# Substitutions in a nanobody against a glycoside hydrolase family 95-like protein

The target was a glycoside hydrolase family 95-like protein from Cytophagales, possibly a single domain of it.

Target sequence: MLLQSQLSDVHLLAALPAAWRTGHVSGLVARGGFVVDMDWRDGKLTKARVLSRTGAPLRLRTNQPVQVKDVAATTTTSQVYDQTQYVTSFPTKAGKTYEIVAQ

Starting nanobody (VHH), numbered sequentially like the target: EVQLVESGGGQVETGGSLRLSCQASGSTSSIFLMAWFRQRPGKEREFVATILWRGDSTTYGSSVKGRFTISRDNAKSTVYLQMNSLKPEDTAVYYCYALSVYGGSWGQGTQVTVSS

Predicted complex (target, then binder):
């Protein structure tokens, strides 16, 4: 998967089946030492929490803009097929949990 | 990639039990979670249950909570759905789903028919 192998992002809701329209998952281990909780409704992220176990910089990829509470983050956009994707980047501290809210 | 094969479907009377199995093959170490969905006659596919591939976090759809139990055996790359207290409205094709680094994968489905 060329696109996935070139991305070091944590892609929230990647490949979420349409049949799982509204839901919650907690404790999902992502690459880079992150543990993710997510809530979504009608196929769209509503909020997430990301625990940084190692303090590595985080690149979040989402299908909608997000705000990281209490953090100055940089957001860029890209087009993947006919969908706009947002990459929100910020440094993290080991052991800290970051709250992500969909805009 | 990950390939999924379901089994264990069949016909059972109201109040009965069935156990579904879904065996994964291929890049199974890359799996983040596995889940069961179902498609009832005339309805869209709907979420039933999910389990993380690491840890024991599980989540259930409201219509099956307390009656169905999802579990896994990582050594066999298999997820199970124990279905108890079955009702006619549980009649559906049940699909296994896996989320991995390669995206989502679906099984072919197994029919469950609950007769009244």
């Amino acid at each position: 998967m060329l696109l996935q192998s070139q991305l070091s992002d944590v892609h929230l809701l990647a490949a979420l089946p349409a049949a799982w329209r509204t839901g919650h998952v907690s404790g999902l281990v992502a690459r880079g030492g992150f543990v993710v909780d997510m809530d979504w409704r009608d196929g769209k992220l509503t909020k997430a929490r990301v625990l940084s176990r190692t303090g590595a910089p985080l690149r979040l990829r989402t299908n909608q803009p997000v705000q990281v509470k209490d953090v100055a983050a940089t957001t860029t956009t890209s087009q993947v097929y006919d969908q706009t994707q947002y990459v929100t980047s910020f440094p993290t501290k080991a052991g800290k949990t970051y709250e992500i809210v969909a805009q | 990639e990950v390939q999924l094969v379901e089994s264990g479907g069949g016909q059972v009377e109201t109040g009965g039990s069935l156990r579904l199995s879904c065996q994964a093959s291929g890049s199974t170490s890359s799996i983040f979670l596995m889940a069961w969905f179902r498609q009832r006659p005339g309805k869209e596919r709907e979420f039933v249950a999910t389990i993380l591939w690491r840890g024991d976090s599980t989540t259930y759809g409201s219509s099956v909570k307390g009656r169905f139990t999802i579990s896994r055996d990582n050594a066999k790359s298999t997820v199970y759905l124990q279905m108890n207290s079955l009702k006619p409205e549980d009649t559906a094709v049940y699909y296994c789903y896996a989320l991995s680094v390669y995206g989502g994968s679906w099984g072919q489905g197994t029919q469950v028919t609950v007769s009244s």

All structures and binding changes here were computational predictions, not laboratory measurements.

## Round 1: L33F

The L33F variant showed reduced predicted binding. L33, in the binder's CDR1, had no steady contact with the target, and with phenylalanine there the complex could not be modelled confidently. The larger, rigid ring may have been hard to accommodate. The starting design remained the reference, the best design so far.

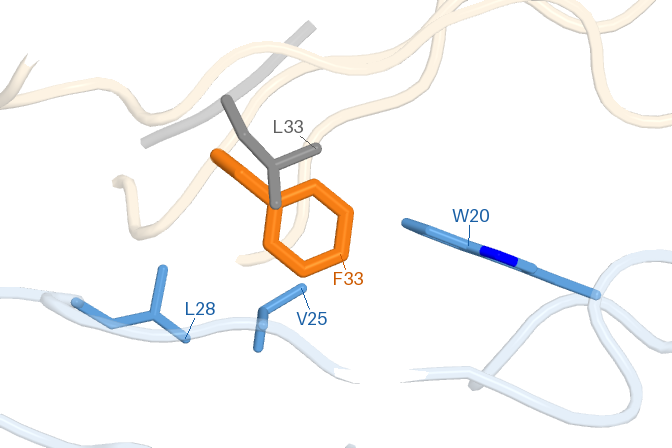
L33F beside target W20, V25 and L28, with the old side chain gray, the new one orange and target residues blue. Dashes in these pictures mark polar contacts in a single prediction; the text counts only contacts that most of the models share.

## Round 2: T50M + L52I

With T50M + L52I in CDR2, the binder was predicted to bind more tightly. M50 kept threonine's contact with target W20 and also reached V25. I52 still lay against target L28 but traded G27 for V25, and binder T59 gained a hydrogen bond to the backbone of target H24. Fuller coverage of this hydrophobic patch plausibly helped, though neither substitution was tested alone. Both entered the reference.

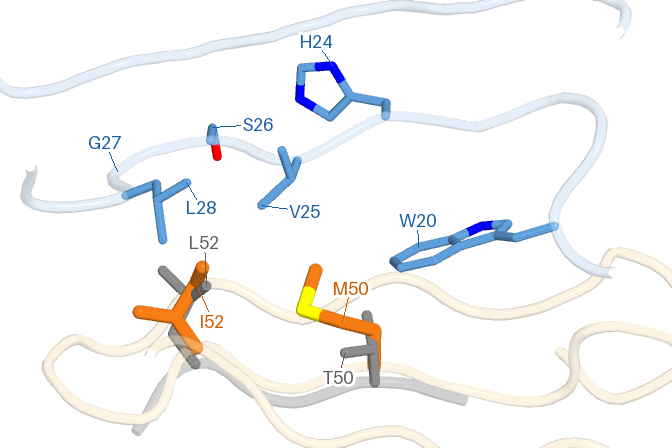
T50M + L52I with target W20 and the stretch from H24 to L28.

## Round 3: T59K + Y102R

The binder carrying T59K + Y102R fell far below the reference in predicted binding. In CDR2, T59 had hydrogen-bonded to the backbone of target H24, while Y102 in CDR3 had rested against target L3. Long, positively charged side chains may have suited neither site, but the variant had no reliable pose to examine. It was dropped.

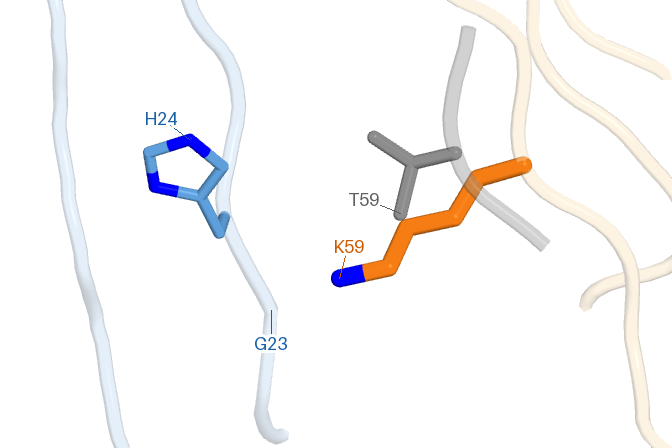
T59K near target G23 and H24.

## Round 4: F32M

F32M was worth a look because it improved predicted binding. This CDR1 position packed against target L28 both before and after, so the contacts alone did not explain the gain. Methionine is hydrophobic but more flexible than phenylalanine, and may have fitted the leucine more comfortably. F32M was carried forward.

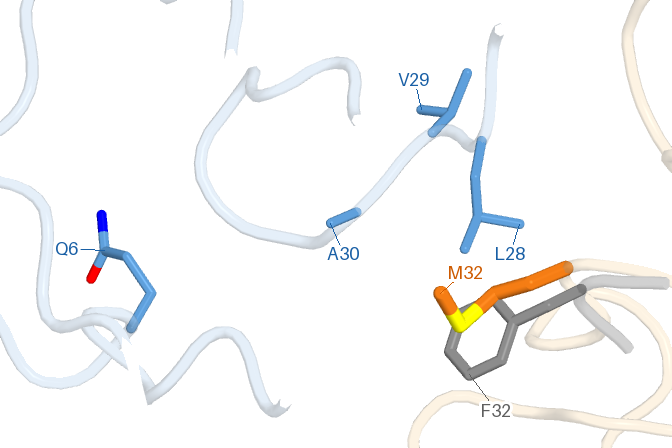
F32M among target Q6, L28, V29 and A30.

## Round 5: I52Y + R54D + L99I

The I52Y + R54D + L99I variant showed improved binding in the model. I52 had been lying against target G27, whereas Y52 hydrogen-bonded to the backbone of target S26. In CDR2, R54 had only grazed G27 and D54 made no steady contact. Position 99 in CDR3 stayed on target A15. Elsewhere, binder M32 gained target V29, and binder M50 lost target V25.

Exposed backbone on a strand offers partners for polar groups, so the new bond was a plausible contributor, though not an isolated one. All three substitutions joined the reference.

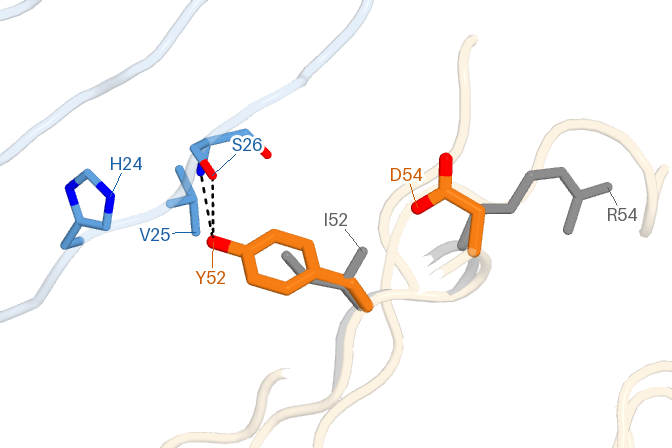
I52Y + R54D near target H24, V25 and S26, with the old binder laid onto the new pose.

## Round 6: L33Y + Y52L + I99N

With L33Y + Y52L + I99N, the binder was expected to bind far more loosely, and no dependable pose emerged. A large ring replaced L33, which had brushed target V25 and L28. Position 52, formerly bonded to target S26, lost its polar group, and a polar amide replaced the hydrophobic side chain on target A15. Any of these could have hurt, and none was kept.

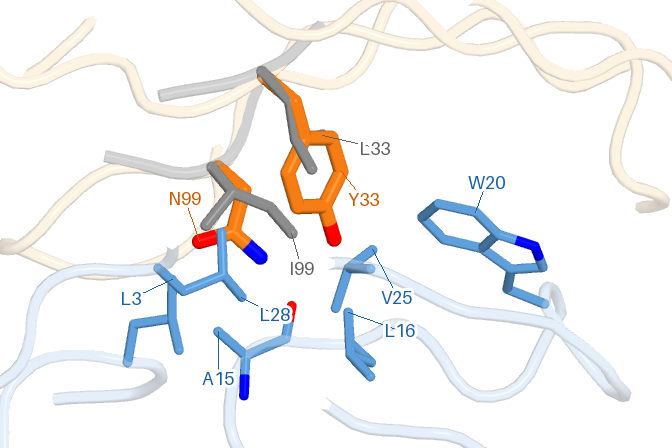
L33Y + I99N laid onto the earlier design's pose, near target A15, W20, V25 and L28.

## Round 7: I99T + S100P

The binder carrying I99T + S100P was predicted to underperform the reference by a wide margin, and could not be placed with confidence. Threonine offered less hydrophobic surface for target A15 than isoleucine had. S100 had made no steady contact, but proline restricts the backbone and may have distorted CDR3. The reference stood.

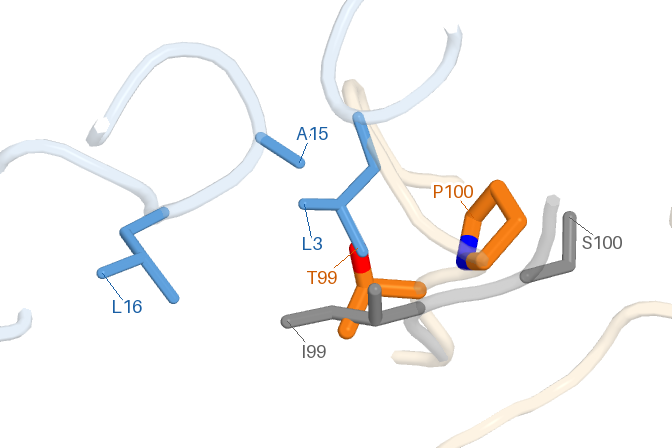
I99T + S100P laid onto the earlier design's pose, near target L3, A15 and L16.

## Round 8: Y97F

Y97F deserved a look because it left predicted binding about the same. Y97, at the base of CDR3, had packed on target P17 and hydrogen-bonded to the backbone of target A15. Phenylalanine kept the packing and lost the bond. Aromatic rings pack well against proline, and the ring apparently mattered more here than the hydroxyl. The reference retained Y97 after this round.

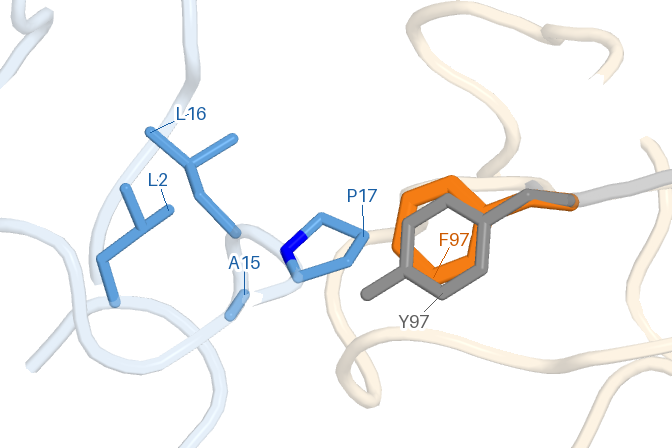
Y97F beside target L2, A15, L16 and P17.

## Round 9: Y52F + G104R

The Y52F + G104R variant showed greatly reduced predicted binding and had no credible pose. Removing the hydroxyl at 52 may have cost the bond to target S26. Equally, G104 in CDR3 had just touched target A15, and arginine may have crowded that spot. Neither substitution was adopted.

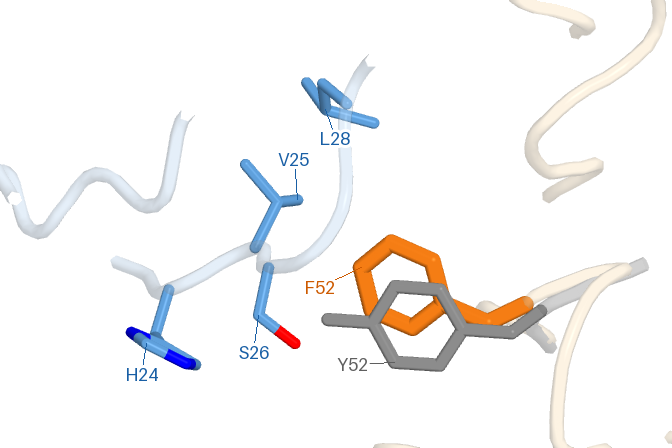
Y52F laid onto the earlier design's pose, near target H24, V25, S26 and L28.

## Round 10: M50T + Y52S + D54K

With M50T + Y52S + D54K, modelled binding was much weaker. T50 still met target W20, but S52 lost the backbone bond and only skimmed target S26, G27 and L28. Binder M32 also lost target L28.

New contacts did not compensate: K54 reached target V29, binder L33 settled on target L28, and binder S57 hydrogen-bonded to target S26. The shorter side chains at 50 and 52 may have filled the interface less well. The variant was discarded.

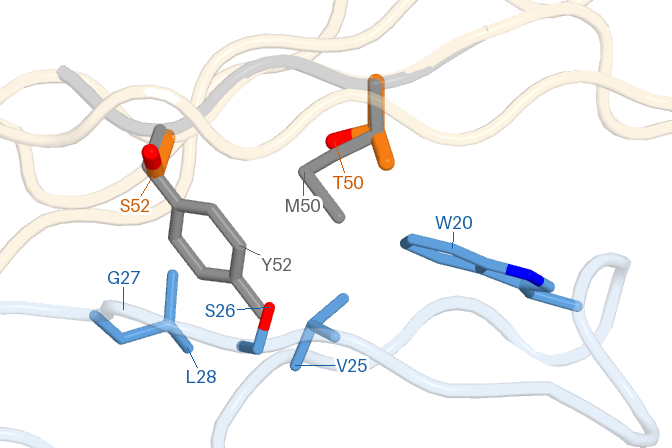
M50T + Y52S near target W20 and V25 to L28, with the old binder laid onto the new pose.

## Round 11: L33F + I99W + S100V

The binder carrying L33F + I99W + S100V trailed the reference badly in predicted binding, with no trustworthy pose. L33F, at the edge of target V25 and L28, had already been unfavorable alone. Tryptophan may also have been too bulky against target A15, while S100 had no steady contact to lose. The reference was unchanged.

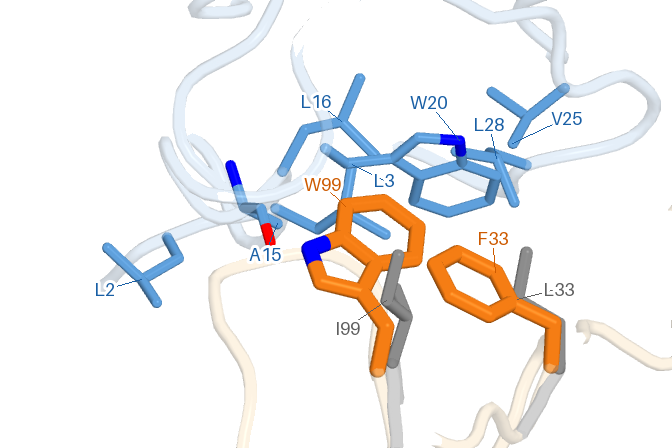
L33F + I99W laid onto the earlier design's pose, near target A15, L16, V25 and L28.

## Round 12: Y52H + I99M + Y102W

Y52H + I99M + Y102W merited a look because it sharply impaired predicted binding. H52 kept the backbone bond to target S26 and packed against that residue, and M99 stayed on target A15. W102 lay against target R31, whereas Y102 had brushed target Q4. The overall pose shifted, suggesting that similar local contacts concealed a poorer fit. The set was not retained.

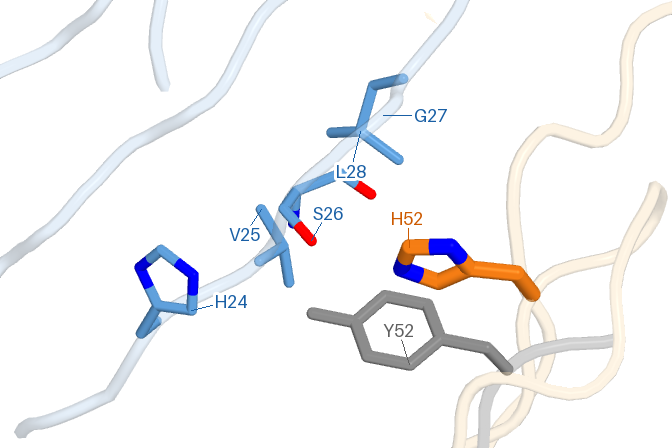
Y52H beside the target stretch from H24 to L28.

## Round 13: Y97F + I99L + Y102D

The Y97F + I99L + Y102D variant showed improved predicted binding. F97 again kept target P17 and gave up the bond to A15. Leucine, the original residue at 99, touched both target A15 and L28, where isoleucine had reached only A15. D102 gave up the faint contact with target Q4.

Since Y97F alone had been neutral, the gain probably involved the other substitutions, perhaps through leucine bridging the target's loop and strand. All three went into the reference.

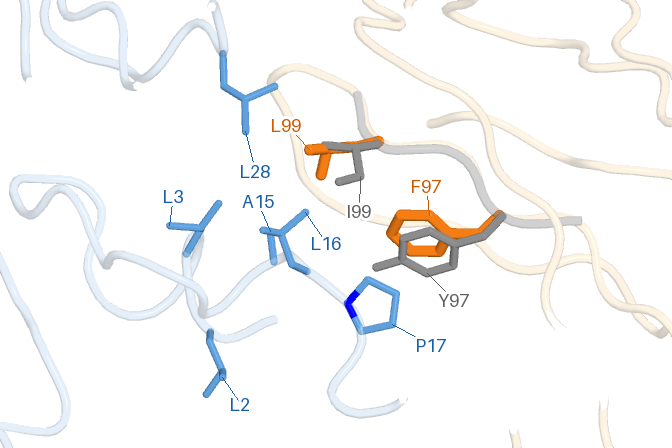
Y97F + I99L near target A15, L16, P17 and L28.

## Round 14: M32Y + Y52F + G104I

With M32Y + Y52F + G104I, the binder was predicted to hold the target far more loosely, and its placement was uncertain. A rigid ring replaced the methionine on target L28 and V29, position 52 lost its hydroxyl near target S26, and a branched side chain replaced glycine beside target A15. Each was a possible cause, and none was carried forward.

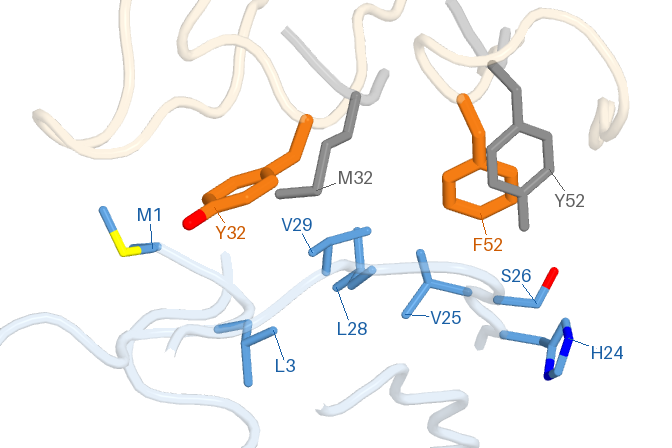
M32Y + Y52F near target V25, S26, L28 and V29.

## Round 15: M50W + V101T

The binder carrying M50W + V101T was computed to do far worse than the reference, and yielded no convincing pose. V101 in CDR3 had no steady target contact, whereas M50 had packed against target W20. Crowding by a second tryptophan there was a reasonable but unproven explanation. The reference stayed in place.

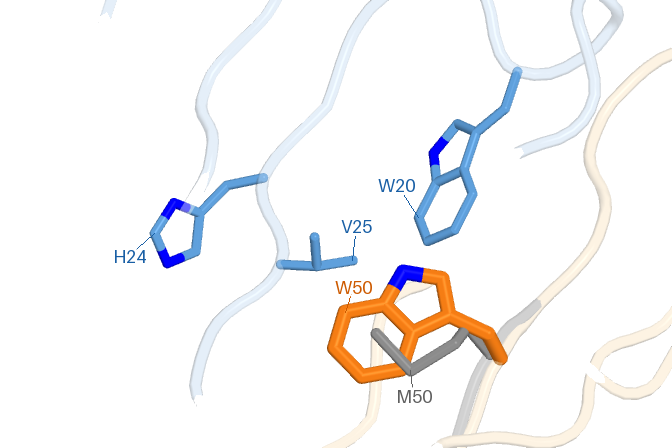
M50W laid onto the earlier design's pose, near target W20, H24 and V25.

## Round 16: L33V

L33V was worth examining because it impaired predicted binding. Leucine had lightly touched target V25 and L28, while the shorter valine grazed only L28. Since phenylalanine had also been unfavorable, this position seemed to need leucine's particular size and shape, perhaps to support neighboring binder residues. L33 was kept.

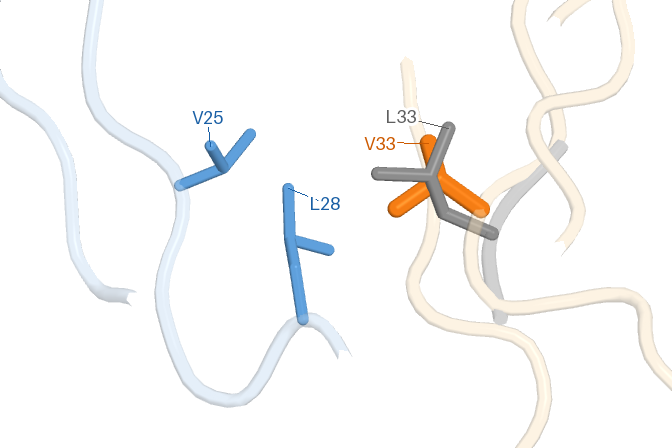
L33V beside target V25 and L28.

## Round 17: Y52N + L99V + G104P

The Y52N + L99V + G104P variant showed much lower predicted binding. N52 preserved the backbone bond to target S26, and P104 packed on target A15. V99 kept A15 but lost target L28, and binder M32 lost both L28 and V29.

Binder L33 and M50 gained packing on target L28 and V25 respectively, and binder S57 bonded to target S26. These additions apparently could not replace the hold at 32 and 99. The variant was set aside.

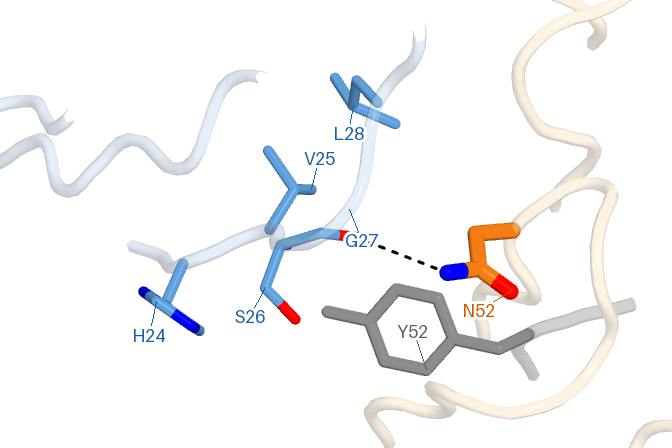
Y52N beside the target stretch from H24 to L28.

## Round 18: M50L + D102E

With M50L + D102E, binding was predicted to be far weaker, although both substitutions were conservative. L50 still packed on target W20, position 102 remained without a steady contact, and binder V101 even gained target V29. The contacts did not account for the loss. The reference was retained.

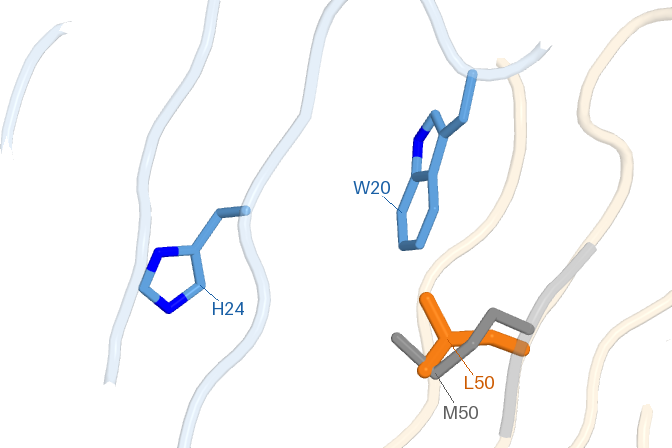
M50L near target W20 and H24.

## Round 19: Y52Q + L99I + D102W

The binder carrying Y52Q + L99I + D102W fell well short of the reference in predicted binding. Q52 maintained the backbone bond to target S26, I99 kept target A15 but exchanged L28 for L16, and W102 found no steady partner. Losing the bridge to L28 or the tyrosine ring may have contributed. These substitutions were left out.

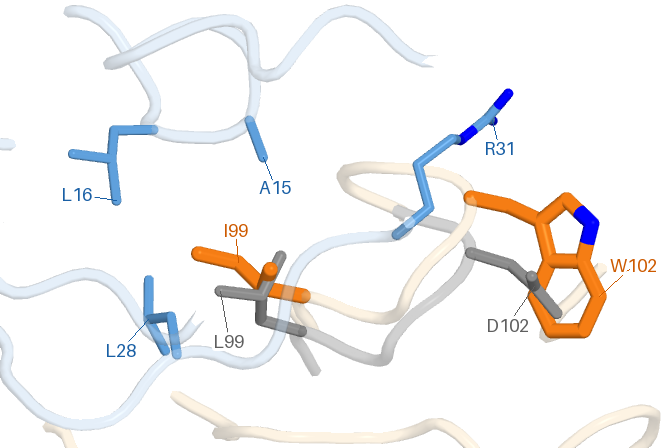
L99I + D102W near target A15, L16, L28 and R31.

## What the predictions favored

The best design came from round 13 and differed from the start by F32M + T50M + L52Y + R54D + Y97F + Y102D. It was predicted to bind far better than the starting nanobody, with moderate confidence in the modelled interface.

Final sequence: EVQLVESGGGQVETGGSLRLSCQASGSTSSIMLMAWFRQRPGKEREFVAMIYWDGDSTTYGSSVKGRFTISRDNAKSTVYLQMNSLKPEDTAVYYCFALSVDGGSWGQGTQVTVSS

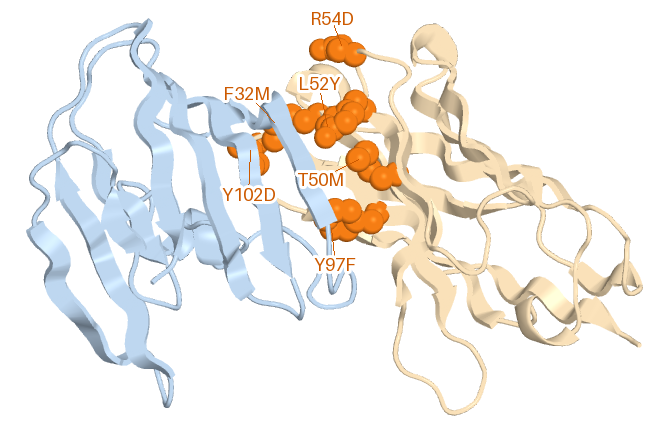
The final complex, with the target pale blue, the binder pale orange and side chains that differ from the start as orange spheres.

The predictions favored a largely hydrophobic binder surface spanning the target's A15 to W20 loop region and its H24 to V29 strand region. Framework residues, never varied, covered much of the loop: binder F37 met target P17, A19 and W20, with R45 on A19, F47 on W20 and W106 on P17.

Among the varied binder positions, the models preferred flexible methionines at 32, against target L28 and V29, and at 50, against target W20. Position 97 accepted either phenylalanine or tyrosine on target P17. Leucine at 99 linked target A15 and L28, and leucine at 33 beat both a larger and a smaller replacement.

At binder position 52, the predictions favored tyrosine bonded to the backbone of target S26. Histidine, asparagine and glutamine kept that bond in much poorer variants, so the bond alone did not ensure a good result. The aspartates at 54 and 102 made no steady contact and had no demonstrated role of their own.

The predictions argued against aromatic rings or valine at binder position 33. More tentatively, since these changes always came with others, they disfavored replacing M50, Y52 or G104, and putting polar or very bulky residues at 99.